Client: How can a minibinder cover exposed leucines and isoleucine while also satisfying the arginines and glutamates around them? That is the problem at this site on an ArsR family transcriptional regulator from Pseudomonadota.

Target: MSKTFTDRLREDRRLVLLRLLSEQPGYRANSSNLHAGLYALGIAATRDDVTTDLHWLREQSLVRLESLPEVPDLTIASITSRGDDVVRGIAIVPGVRRPGPR

Starting binder: ESLADKIIKILEKMLKKYGVSEKTIKKIVKVVKKFQKEFTDDPNDKNNYYVMVIVDLKNYILEKGRGSLSDKQIEKEAEKLSKKNKNYFEKQ

Structure prediction before any mutation:
């Protein structure tokens, strides 16, 4: 089965989110900074898209997520060693675009 | 009331729930705010700094167990975590 355009956009966005986290001191960032990072890279995504992708990445054990119940919109994501392996091209996870030479 | 003020109230309520004295809670809030003022006026970074300090402090208390910690130890860790999270935002 061929991947849809929407599937490719989602897979690319997920890789970019992991890369943004891997580049942060401490390997973590809040969802607002991640959304702003996507915007700065010219990647169209809603805040809901970022939240959905982060929960999907957590389900794959590629990130950990923490939040305060009273302010759930301020979610903190941390990349795991497995997530870092995906960014470095060492691991392949269906649903995340494989990193290119760049 | 700003979002930052609401987040500080969450910190106070959490520490009170864990039985930290009002005197120590005031010291912790003061030190967390001190470090926040040293690095940013950006409301988004300010709010996220406070959330990150609270999450880190809560996890510390849960990991060690409240009964194994004095109020002084919690205060010292709050200062350490405030500096750590300030440095995190300064390096972005």
């Amino acid at each position: 089965m061929s991947k849809t355009f929407t599937d490719r956009l989602r897979e690319d966005r997920r890789l970019v989110l992991l890369r943004l986290l891997s580049e942060q001191p401490g390997y973590r960032a809040n969802s607002s900074n991640l959304h702003a990072g996507l915007y700065a890279l010219g990647i169209a995504a809603t805040r809901d898209d970022v939240t959905t992708d982060l929960h999907w990445l957590r389900e794959q054990s590629l990130v950990r997520l923490e939040s305060l119940p009273e302010v759930p919109d301020l979610t903190i994501a941390s990349i795991t060693s497995r997530g870092d392996d995906v960014v470095r091209g060492i691991a392949i996870v269906p649903g995340v675009r494989r990193p290119g030479p760049r | 009331e700003s979002l930052a003020d609401k987040i500080i109230k969450i910190l106070e309520k959490m520490l009170k729930k864990y039985g930290v004295s009002e005197k120590t809670i005031k010291k912790i809030v003061k030190v967390v705010k001190k470090f926040q003022k040293e690095f940013t006026d950006d409301p988004n970074d300010k709010n996220n700094y406070y959330v990150m300090v609270i999450v880190d402090l809560k996890n510390y208390i849960l990991e060690k167990g409240r009964g194994s910690l004095s109020d002084k130890q919690i205060e010292k860790e709050a200062e350490k975590l405030s500096k750590k999270n300030k440095n995190y935002f300064e390096k972005q």

Consultant: Every structure and binding effect here is computed, not measured. In our starting baseline, the binder's third helix lays V51, M52, I54 and V55 across target L68, L74 and I76. Binder D56, N85 and Y88 engage target R28.

Client: What about N to S at position 44 with V to W at position 51?

Consultant: That variant is predicted to be severely damaging. Binder N44 has no stable contact, but V51 rests against target L68 and L74. Tryptophan may be too bulky there, and no reliable binding arrangement emerges.

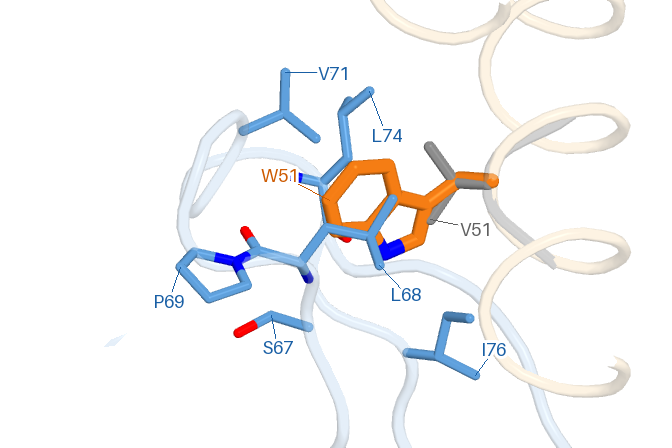
V to W at position 51, overlaid on the baseline near target L68 and L74, with the old side chain gray, the new orange and the target blue. Dashes in these pictures mark polar contacts in a single prediction; the text counts only contacts that most of the models share.

Client: And I to P at position 7 with Y to V at position 88?

Consultant: This is expected to hurt, and placement becomes uncertain. Proline may disrupt the first helix, while valine probably cannot replace binder Y88, which lies against target R28 and hydrogen-bonds to its backbone.

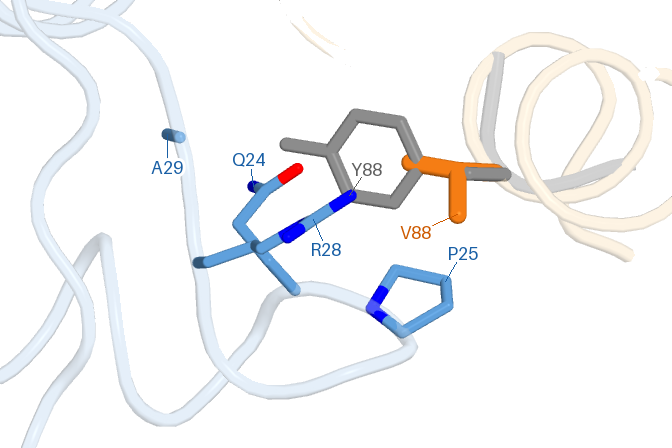
Y to V at position 88, overlaid near target P25 and R28.

Client: V to L at position 51, alone?

Consultant: It is predicted to diminish binding, with no dependable docking. Leucine is still hydrophobic, so the fit against target L68 and L74 seems to depend on valine's size or shape.

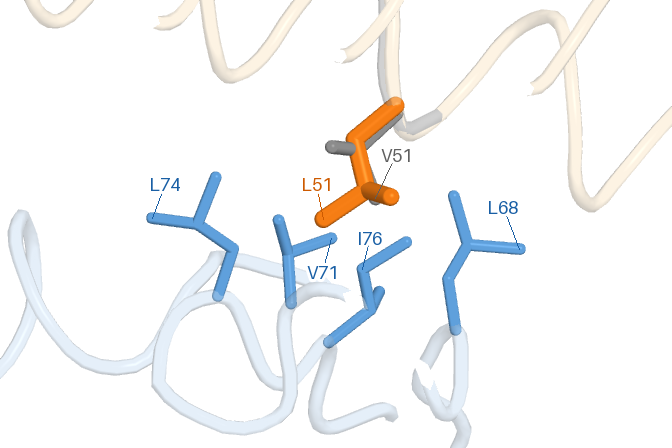
V to L at position 51, overlaid near target L68 and L74.

Client: I to Y at position 54 with Y to T at position 88?

Consultant: The pair is predicted to be deleterious, and its contacts are unclear. Tyrosine may crowd target L68, which the isoleucine touches, and threonine may fall short of target R28.

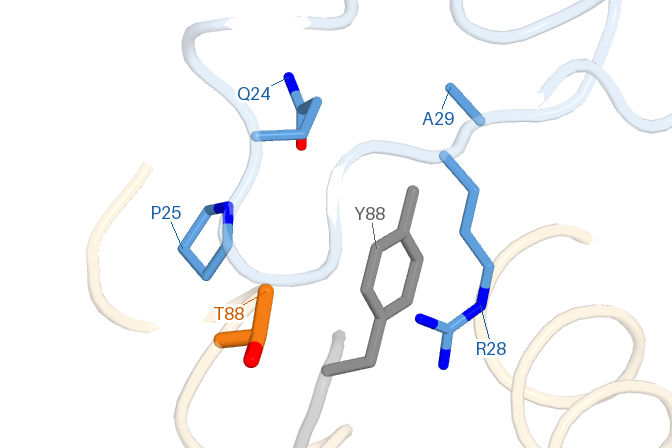
Y to T at position 88, near target P25 and R28.

Client: D to N at position 45 with V to M at position 51?

Consultant: These mutations are expected to hurt. Binder D45 only grazes target N33, so I suspect the longer methionine beside the target leucines, though there is no trustworthy arrangement to inspect.

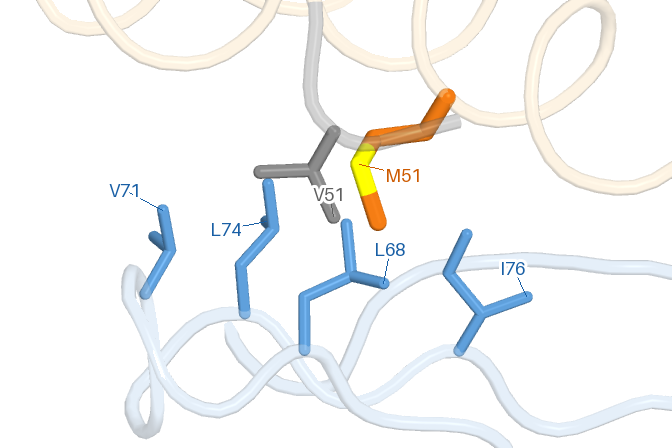
V to M at position 51, near target L68 and L74.

Client: What does I to F at position 54 do?

Consultant: It is predicted to be damaging. The binder no longer settles clearly on the site, suggesting that an aromatic ring fits against target L68 less well than isoleucine.

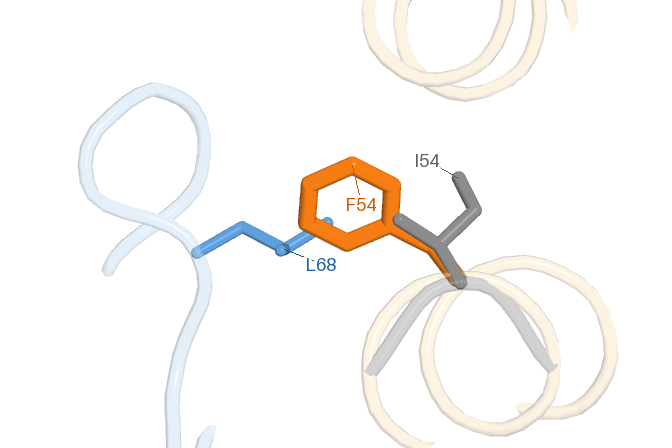
I to F at position 54, overlaid near target L68.

Client: V to W at position 51, now with N to Y at position 85?

Consultant: That is predicted to diminish binding sharply, leaving the docking unresolved. Besides possible crowding at the target leucines, it removes the fourth-helix asparagine that hydrogen-bonds to target R28.

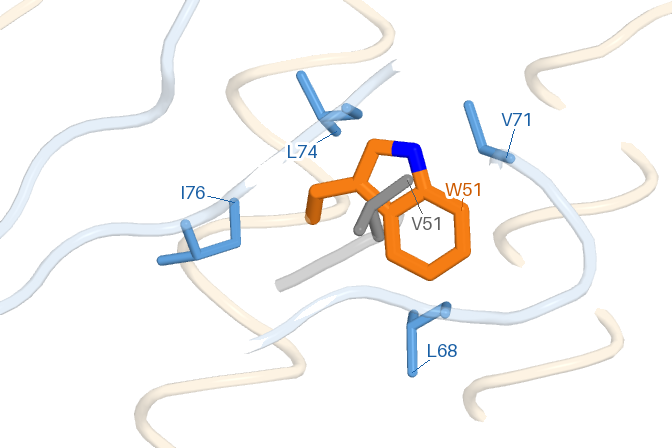
V to W at position 51, near target L68, L74 and I76.

Client: D to Y at position 56 with N to R at position 59?

Consultant: This is expected to hurt badly. Binder D56 forms a salt bridge with target R28, and binder N59 hydrogen-bonds to target E66. Replacing both polar partners may explain why no convincing complex appears.

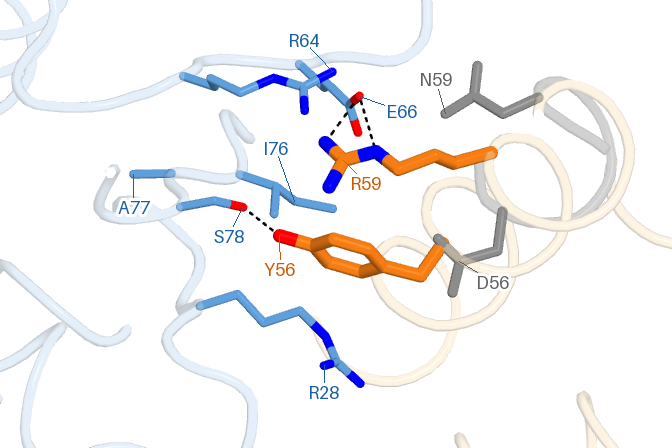
D to Y at position 56 and N to R at position 59, near target R28 and E66.

Client: L to K at position 62 with N to E at position 87?

Consultant: The variant is predicted to be beneficial and becomes the baseline. Neither position, in the third and fourth helices respectively, holds a target contact before or after. Binder I10 gains packing against target V71, but the contacts offer little explanation.

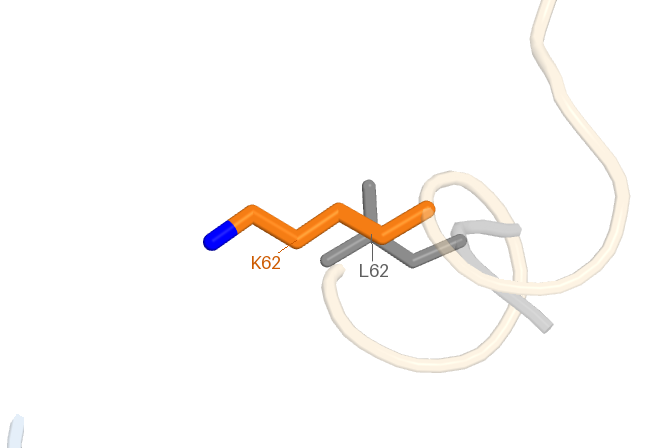
L to K at position 62, with no target residue close enough to draw.

Client: I to N at position 10 with D to H at position 45?

Consultant: That is predicted to be strongly deleterious, with no reliable placement. Binder I10 lies against target E70 and V71, where polar asparagine may be a poor substitute. Histidine near target N33 could also contribute.

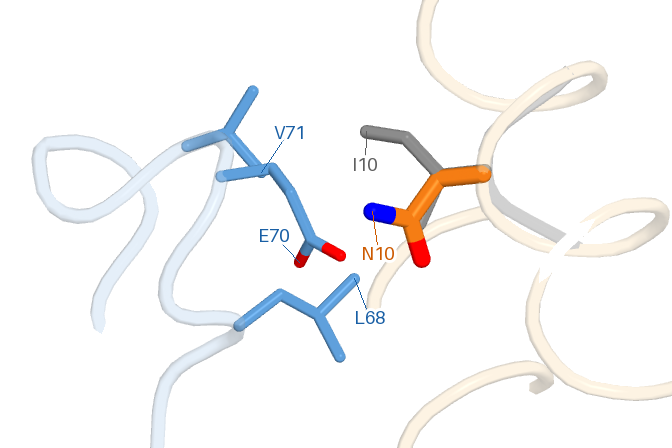
I to N at position 10, overlaid near target E70 and V71.

Client: I to V at position 10 with I to V at position 54?

Consultant: Together they are expected to hurt. The valines still reach target E70 and L68, respectively, but position 10 loses target V71, and binder N85 loses its hydrogen bond to target R28. Shorter side chains may loosen the fit.

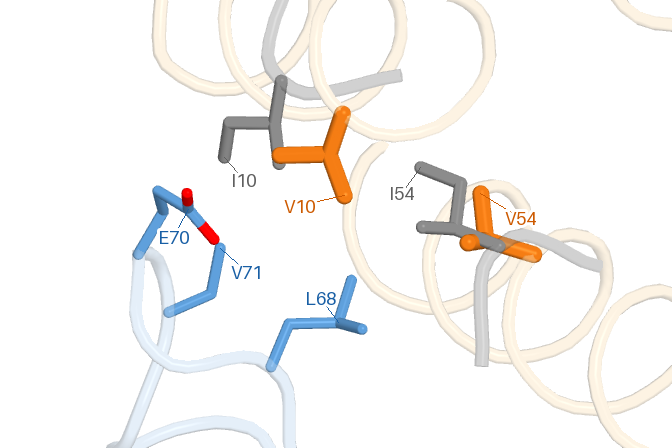
I to V at positions 10 and 54, near target L68, E70 and V71.

Client: I to M at position 7 with N to G at position 59?

Consultant: This is predicted to be very damaging, and the new contacts are uncertain. Binder I7 only brushes target L74. Glycine removes the side chain that bonds to target E66 and may also weaken the helix.

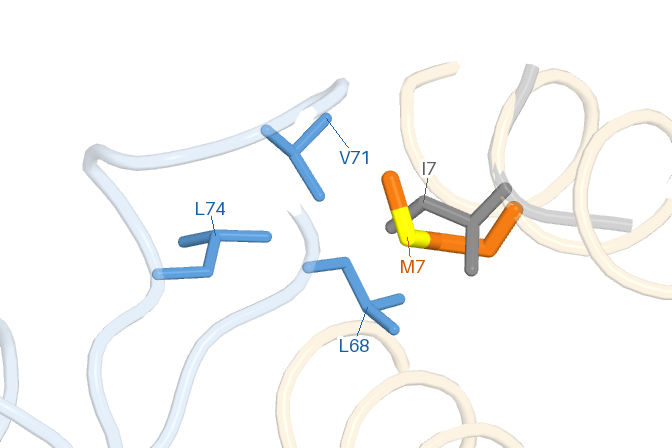
I to M at position 7, overlaid near target V71 and L74.

Client: N to V at position 48 with Y to V at position 88?

Consultant: They are predicted to diminish binding greatly, without a clear docking. Binder N48 hydrogen-bonds to target N30, and binder Y88 to the backbone of target R28. Valine side chains cannot make such bonds, a plausible cause.

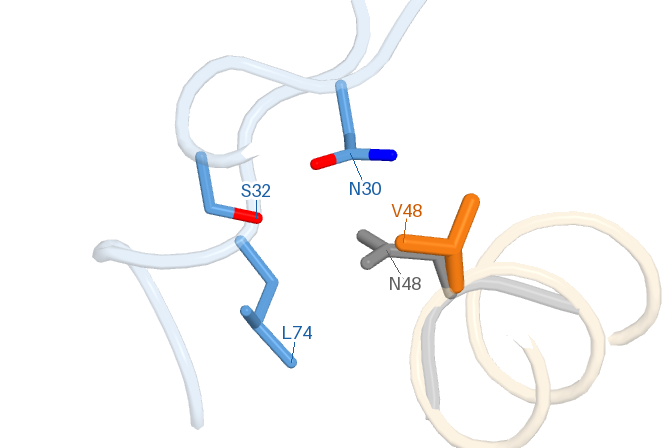
N to V at position 48, overlaid near target N30 and S32.

Client: I to T at position 54 with Y to W at position 88?

Consultant: This variant is predicted to boost binding greatly and becomes the baseline. Binder T54 still touches target L68. Binder W88 gives up tyrosine's contact with target G26, but lies against target P25, R28, A29 and N33, with hydrogen bonds to the backbones of P25 and R28. Binder Q92 gains a hydrogen bond to target Q24, while binder I10 loses target V71. The broader ring plausibly drives the gain, although neither mutation is tested alone.

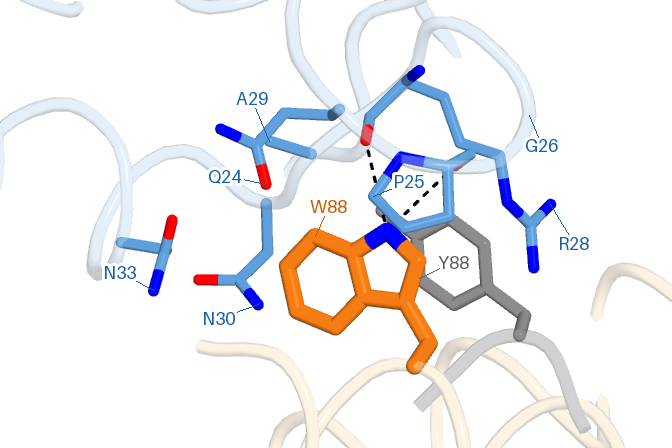
Y to W at position 88, near target P25, R28, A29 and N33.

Client: N to E at position 44?

Consultant: It is predicted to be advantageous and joins the baseline. Asparagine merely skims target S32, whereas glutamate packs against it and forms a salt bridge with target R47. Added reach and negative charge seem to outweigh binder W88's lost packing against target R28.

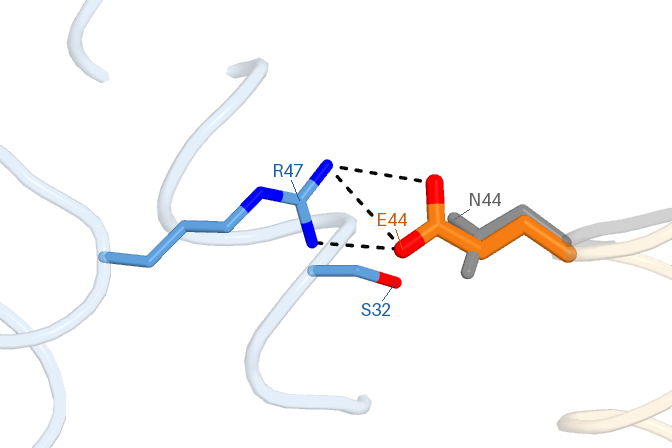
N to E at position 44, near target S32 and R47.

Client: N to G at position 48 with K to S at position 91?

Consultant: The pair is predicted to be neutral, so the baseline stays. Glycine gives up close packing against target N30 and a hydrogen bond to target S32, while position 91 still grazes target P25. New contacts may compensate, including binder E44 bonding to target S32 and binder L3 meeting target V71.

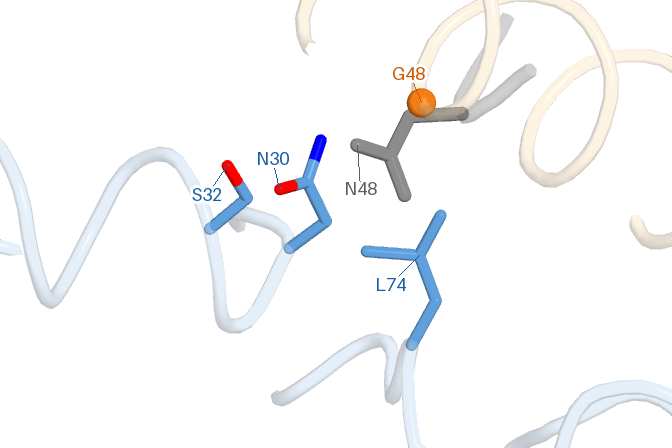
N to G at position 48, near target N30, S32 and L74.

Client: D to P at position 45 with N to H at position 85?

Consultant: That is expected to hurt considerably, and placement is unreliable. Proline may distort the third helix near target N33, and histidine may not reproduce asparagine's hydrogen bond to target R28.

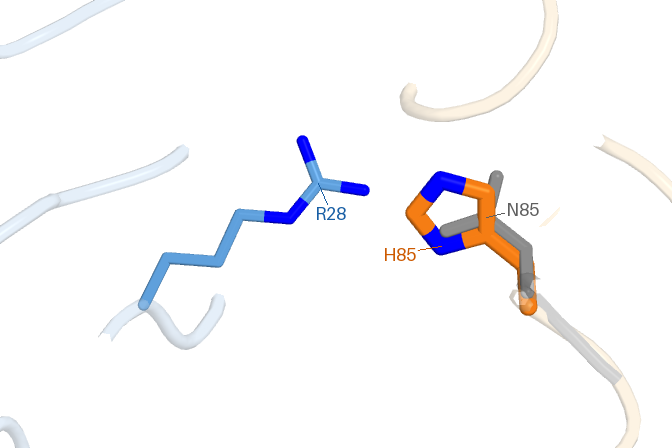
N to H at position 85, overlaid near target R28.

Client: L to T at position 3 with I to N at position 7?

Consultant: This is predicted to be highly deleterious. Both positions lose their light contacts around target V71 and L74. Binder E44 also loses packing against target S32, and binder N85 its bond to target R28. Polar replacements may unsettle the first helix and shift the whole interface.

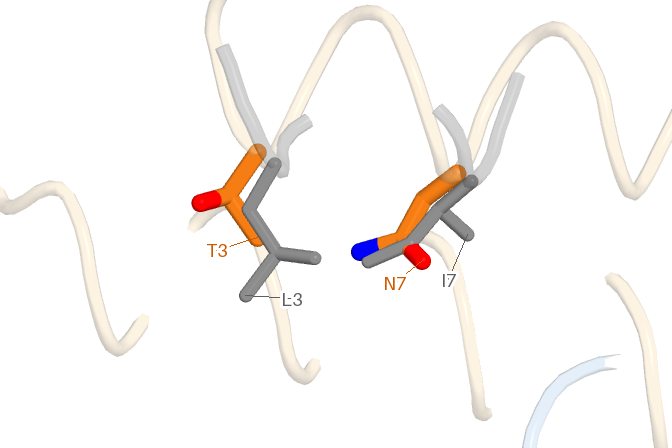
L to T at position 3 and I to N at position 7, with the old binder overlaid on the new pose and no target residue close enough to draw.

Client: Which design comes out best overall?

Consultant: The one carrying E44, T54, K62, E87 and W88. Together, these mutations are predicted to boost binding greatly over the start, and the modelled interface is confident.

Final binder: ESLADKIIKILEKMLKKYGVSEKTIKKIVKVVKKFQKEFTDDPEDKNNYYVMVTVDLKNYIKEKGRGSLSDKQIEKEAEKLSKKNKEWFEKQ

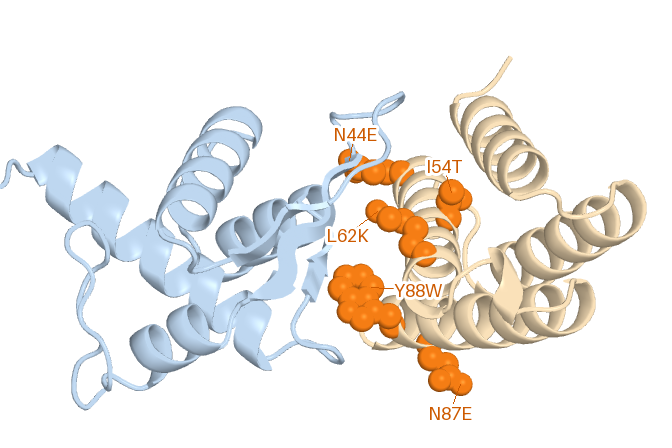
The final complex, with the target pale blue, the binder pale orange and side chains that differ from the start as orange spheres.

Client: So what does this target want from a binder?

Consultant: The predictions favor a closely fitted center, with binder V51, M52, T54 and V55 over target L68, L74 and I76, supported by hydrophobic residues at binder positions 3, 7 and 10. Around it, they favor acidic side chains at 44 and 56 for target R47 and R28, asparagines at 59 and 85 for target E66 and R28, and tryptophan at 88 for broad packing and backbone hydrogen bonds.

They argue against enlarging position 51 or putting aromatics at 54. Less certainly, because those mutations come in pairs, they disfavor small residues at 88, polar replacements for those first-helix hydrophobes, and proline in the helices.